Biochemist: The target is a cyclophilin-like domain-containing protein from Actinomycetes.

Target sequence: MHDTPIHLIIGDDIVGATVWDTPTGRDLLDRLPVTLTFADFGGQEKVARLDGGLTMEGMPSGDDPEVGDLGYYAPNGVVVLYTGEVGFWNGIARIGRMEGDLSVITEHHDDFTVTIERAG

Starting binder: ESEEEEEFERVLRRVLLLVKFMDDDSDEFKEFVKEEAKRVVKENNKSGLSDERIDEIAERVVEAHRELKRR

Computed backbone of the complex, before any changes:
Amino acid sequence: MHDTPIHLIIGDDIVGATVWDTPTGRDLLDRLPVTLTFADFGGQEKVARLDGGLTMEGMPSGDDPEVGDLGYYAPNGVVVLYTGEVGFWNGIARIGRMEGDLSVITEHHDDFTVTIERAG
Amino acid sequence: ESEEEEEFERVLRRVLLLVKFMDDDSDEFKEFVKEEAKRVVKENNKSGLSDERIDEIAERVVEAHRELKRR
Repeated sequence: MHDTPIHLIIGDDIVGATVWDTPTGRDLLDRLPVTLTFADFGGQEKVARLDGGLTMEGMPSGDDPEVGDLGYYAPNGVVVLYTGEVGFWNGIARIGRMEGDLSVITEHHDDFTVTIERAG
Repeated sequence: ESEEEEEFERVLRRVLLLVKFMDDDSDEFKEFVKEEAKRVVKENNKSGLSDERIDEIAERVVEAHRELKRR
């Protein structure tokens, strides 16, 4: 009931996603709309700093994200678009999932700007 | 490569991610990197990474971080 559809706007492309009803996810939603610069890290993650960070209160201590997940890595305060397997790490919050073909995301090897907003 | 070397590389990458956005190369930063490497290893409870290997991770992270900043 409380999952929230969002859009990741990348130039002329729009990638749909869902933010799940978790404490960290709700904190992200309160920051929207937001424009962030994502950087590739190791071909497995696209990461963007989010000023102020997101709460981890009420979240598991760590998680094992799936390819296609939207996440948050608390130790360095980044929103993450997972494009590969990274394994379990303390400090990872799984907060949502991207929809459809992720090639719009995975084709970026240099920094790229994403505007994140609620879909609706 | 051995299981230990795979774990070394996994920890190295995680610490590199941790410091990616820091704009610092002071002695305080080097100590921070060393402490974060220790914490990451401890949280993963992997035997086989000695204090010497943790120090090596910290040194490689600092070197790699400097190289990335030059770009």

Structural biologist: All structures and outcomes here are computed rather than measured, with binding predicted from a model's score for the interface.

Biochemist: Take arginine 14 to leucine, in the binder's first helix. The arginine forms a salt bridge with the target's Glu45 and lies against Tyr73 and Trp89.

Structural biologist: That design is far inferior by the score, with no reliable placement on the target. Leucine probably fails to satisfy the polar groups around this position. The starting binder remains the template, our best so far.

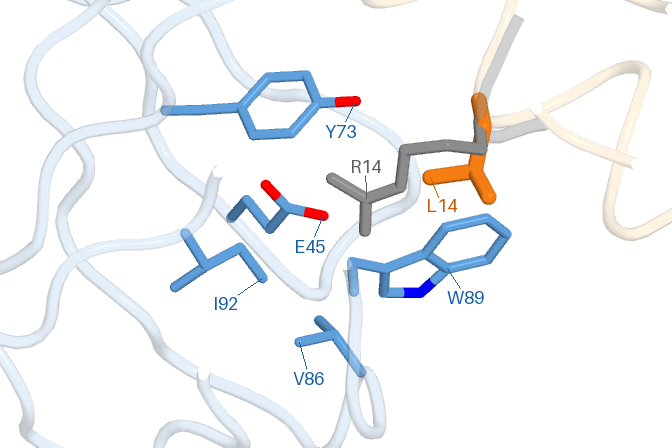
Arginine 14 to leucine near the target's Glu45, Tyr73 and Trp89, with the old side chain gray, the new one orange and target residues blue. In every panel, a dashed line is a polar contact in that particular model; the text counts only contacts that most of the models share.

Biochemist: What about arginine 39 to methionine, in the second helix? The arginine only grazes the target's Pro75.

Structural biologist: The score is about level, so the template stays. Methionine makes no lasting contact, suggesting this position contributes little.

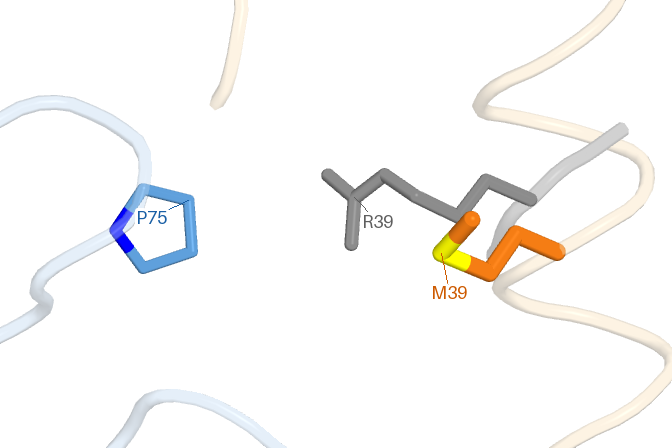
Arginine 39 to methionine, with the target's Pro75.

Biochemist: And leucine 17 to glutamate? This first-helix leucine nestles against the target's Phe41, Val47 and Tyr73, with a backbone hydrogen bond to Asn76.

Structural biologist: Far inferior by the score, and we discard it. The model cannot dock it convincingly, probably because a charge replaces a hydrocarbon side chain on a greasy patch.

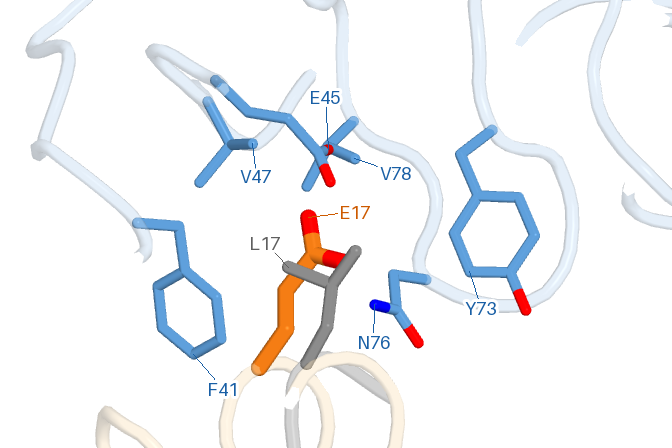
Leucine 17 to glutamate, with the target's Phe41, Val47, Tyr73 and Asn76.

Biochemist: Next door is leucine 18 to isoleucine. The leucine rests on the target's Pro75.

Structural biologist: This design is far superior by the score and becomes the template. Isoleucine keeps Pro75 and also reaches the target's Tyr73. Elsewhere, binder Val11 now meets the target's Trp89, and binder Asn44 gains a hydrogen bond to the backbone of target Asn90. Branching closer to the backbone may seat the helix more snugly.

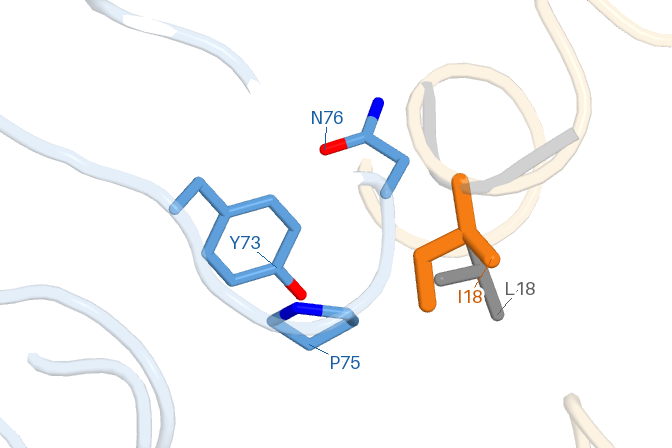
Leucine 18 to isoleucine, with the target's Tyr73, Pro75 and Asn76.

Biochemist: How about glutamate 56 to valine, in the third helix? The glutamate has no consistent contact with the target.

Structural biologist: The score is essentially unchanged, and we keep the template. Valine also stays clear of the target. Binder Val11 loses its contact with target Trp89, so that contact seems dispensable.

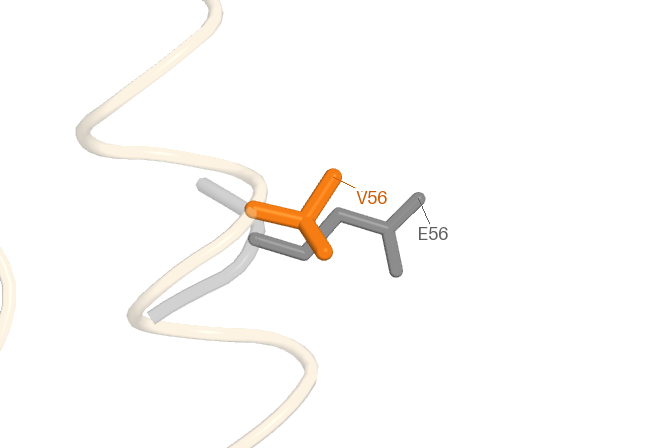
Glutamate 56 to valine, with no target residue near enough to draw.

Biochemist: Consider phenylalanine 21 to glutamate, in the loop after the first helix. The ring covers the target's Val47, Arg49 and Val78.

Structural biologist: By the score it is far inferior, so Phe21 stays. Glutamate merely brushes Arg49. Binder Lys20 picks up target Phe41, while the Val11 contact disappears. An opposite charge near Arg49 apparently cannot replace a ring covering the valines.

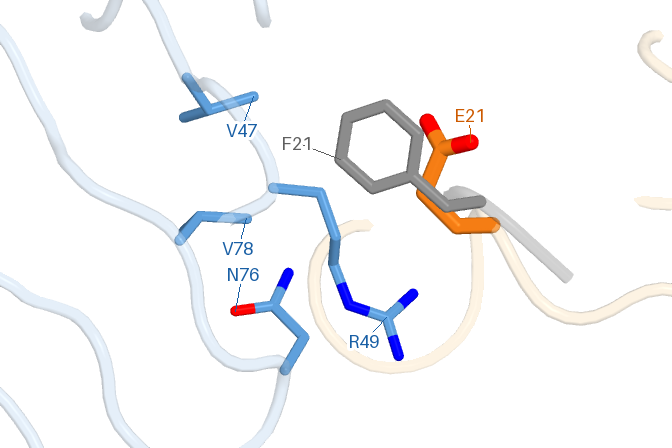
Phenylalanine 21 to glutamate, with the target's Val47, Arg49 and Val78.

Biochemist: What happens with asparagine 44 to histidine, in the second helix? The asparagine touches the target's Trp89 and hydrogen bonds to Asn90, including its backbone.

Structural biologist: The design is inferior by the score and is dropped. Histidine keeps Trp89 but trades the Asn90 bonds for one to the backbone of target Phe88. Binder Glu43 settles against Asn90, and Val11 leaves Trp89. The smaller amide probably matches this target loop better.

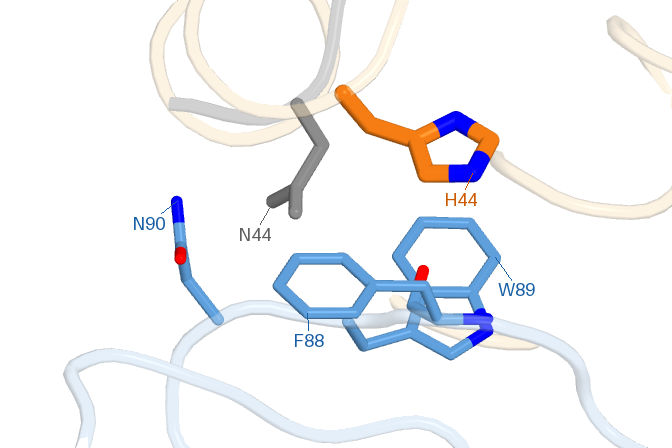
Asparagine 44 to histidine, with the target's Phe88, Trp89 and Asn90.

Biochemist: And leucine 17 to arginine, where the leucine sits against the target's Phe41, Val47 and Tyr73?

Structural biologist: It is far inferior to the template by the score, and its position on the target is uncertain. With either charge faring badly, the patch seems to need nonpolar character.

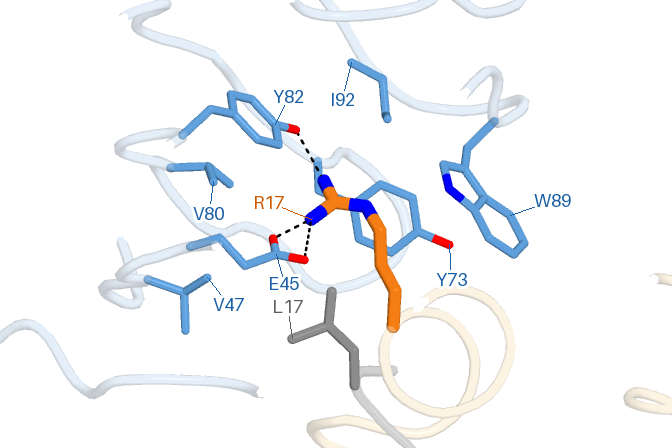
Leucine 17 to arginine, with the target's Glu45, Val47, Tyr73 and Trp89.

Biochemist: What of arginine 14 to phenylalanine? The arginine pairs with the target's Glu45 and runs along Tyr73 and Trp89.

Structural biologist: The score marks it as far inferior, so arginine stays. No dependable binding arrangement emerges. Despite the aromatic neighbours, a rigid ring without hydrogen-bonding groups appears ill suited here.

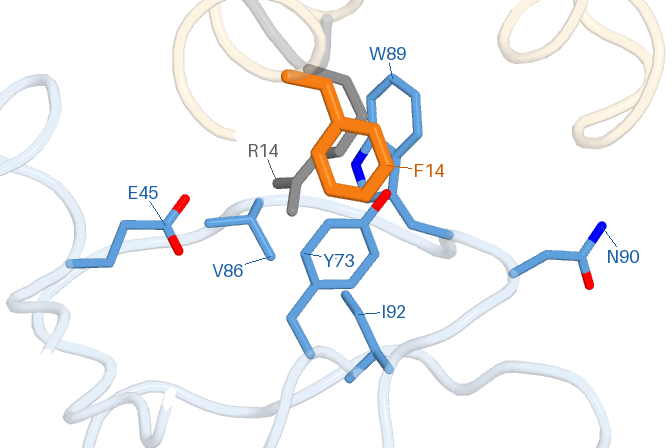
Arginine 14 to phenylalanine, with the target's Glu45, Tyr73 and Trp89.

Biochemist: Then leucine 17 to glycine, replacing the side chain that meets the target's Phe41, Val47 and Tyr73?

Structural biologist: We keep leucine, since this design is far inferior by the score. The model finds no trustworthy fit. Glycine presumably leaves the patch uncovered, and may also loosen the helix.

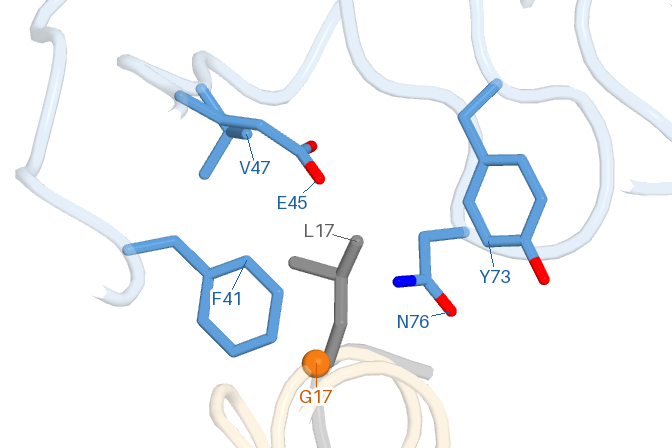
Leucine 17 to glycine, with the target's Phe41, Val47 and Tyr73.

Biochemist: How does glutamate 43 to glutamine fare? This second-helix residue has a backbone hydrogen bond with the target's Asn90.

Structural biologist: It comes out inferior by the score and is set aside. Glutamine leans on Asn90 without that bond, and binder Val11 loses target Trp89. The missing charge may matter, though that is tentative.

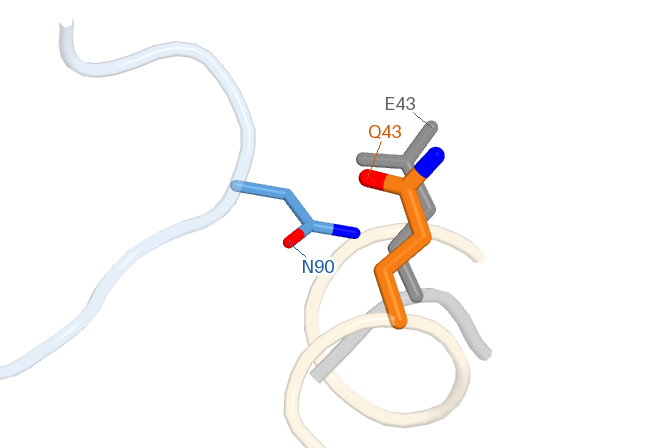
Glutamate 43 to glutamine, with the target's Asn90.

Biochemist: And arginine 14 to glutamine, at the position that contacts the target's Glu45, Tyr73 and Trp89?

Structural biologist: It roughly ties by the score, leaving the template unchanged. Glutamine still lies against Tyr73 and Trp89 and now hydrogen bonds to both, although the salt bridge and the Val11 contact are gone. So the charge looks optional, provided a flexible polar side chain finds partners.

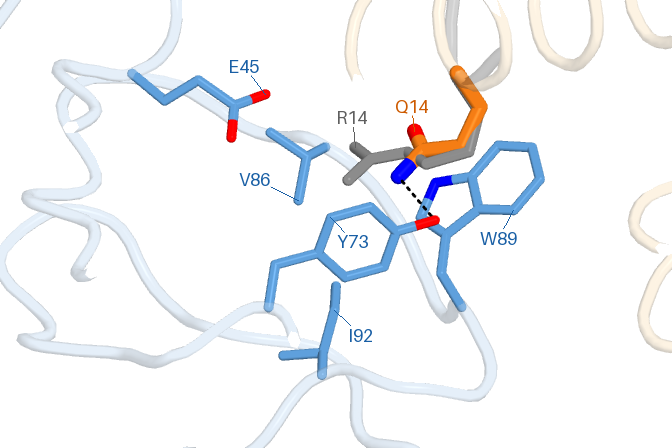
Arginine 14 to glutamine, with the target's Glu45, Tyr73 and Trp89.

Biochemist: What about leucine 17 to threonine, on the target's patch of Phe41, Val47 and Tyr73?

Structural biologist: That is far inferior by the score, and the template stands. The docking is unreliable. Threonine is short, partly polar and less comfortable in helices, so it probably cannot fill leucine's place.

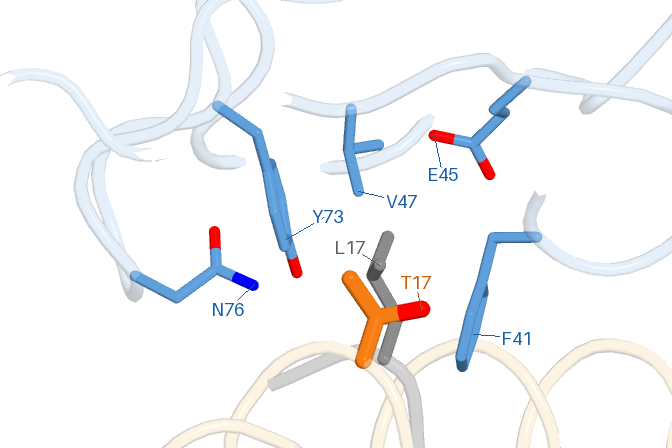
Leucine 17 to threonine, with the target's Phe41, Val47 and Tyr73.

Biochemist: Take arginine 14 to tyrosine, again where arginine meets the target's Glu45, Tyr73 and Trp89.

Structural biologist: By the score, the design is far inferior, so we retain arginine. Tyrosine hydrogen bonds to Glu45 and touches both aromatic residues, while binder Val11 loses Trp89. Those contacts don't explain so large a drop, but the stiff, bulky ring may fit awkwardly.

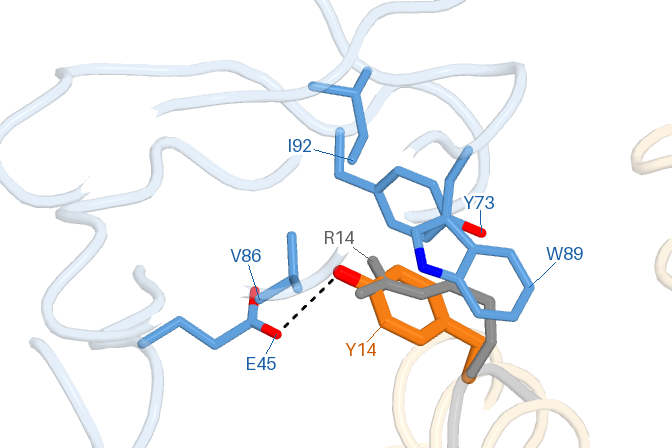
Arginine 14 to tyrosine, with the target's Glu45, Tyr73 and Trp89.

Biochemist: And glutamate 43 to leucine, at the residue sharing a backbone hydrogen bond with the target's Asn90?

Structural biologist: It is inferior by the score and goes no further. The bond survives, so the contacts offer no explanation. Both replacements here remove a negative charge, which could be the common cause.

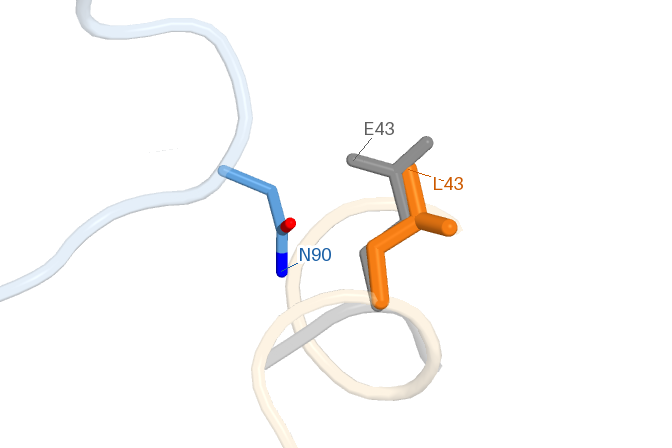
Glutamate 43 to leucine, with the target's Asn90.

Biochemist: How about lysine 20 to phenylalanine, in the first helix? The lysine lies against the target's Val47.

Structural biologist: This one is superior by the score and becomes the template. Phenylalanine keeps Val47 and adds the target's Ala39 and Phe41. The ring likely extends the nonpolar surface that binder Leu17 and Phe21 already present.

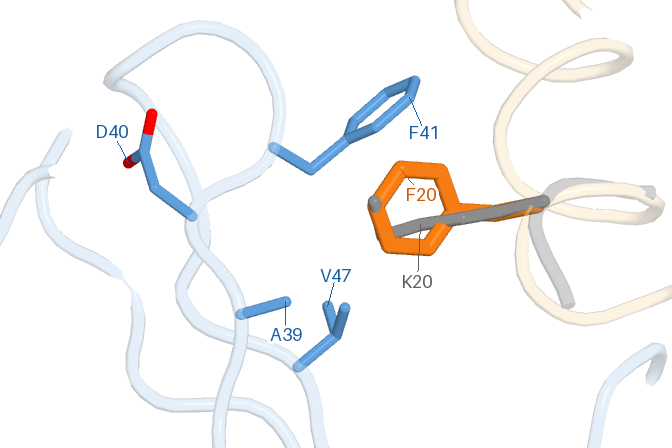
Lysine 20 to phenylalanine, with the target's Ala39, Phe41 and Val47.

Biochemist: Which design is best overall?

Structural biologist: The one combining leucine 18 to isoleucine with lysine 20 to phenylalanine. It is far superior to the start by the score, with a confidently predicted interface.

Final binder: ESEEEEEFERVLRRVLLIVFFMDDDSDEFKEFVKEEAKRVVKENNKSGLSDERIDEIAERVVEAHRELKRR

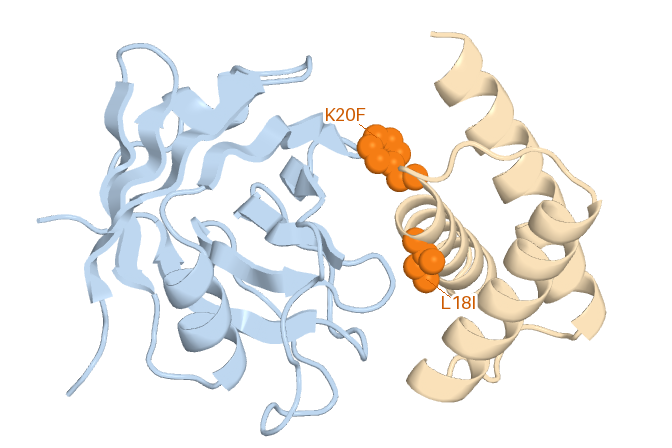
The final complex, with the target pale blue, the binder pale orange and the side chains that differ from the start as orange spheres.

Biochemist: So what does this target want from a binder?

Structural biologist: The predictions favor nonpolar cover on the target's strands: binder Leu17 against Phe41, Val47 and Tyr73, Phe20 against Ala39, Phe41 and Val47, and Phe21 against Val47, Arg49 and Val78. Binder Ile18 is preferred to leucine beside the target's Tyr73 and Pro75.

Around the target's Trp89 and Asn90, they favor particular polar side chains on the binder: arginine or glutamine at 14, glutamate at 43 and asparagine at 44. Binder positions 39 and 56 seem tolerant, judging from one edit each.

They argue against charged or small residues at binder position 17, glutamate at 21, leucine or aromatic rings at 14, histidine at 44, and glutamine or leucine at 43.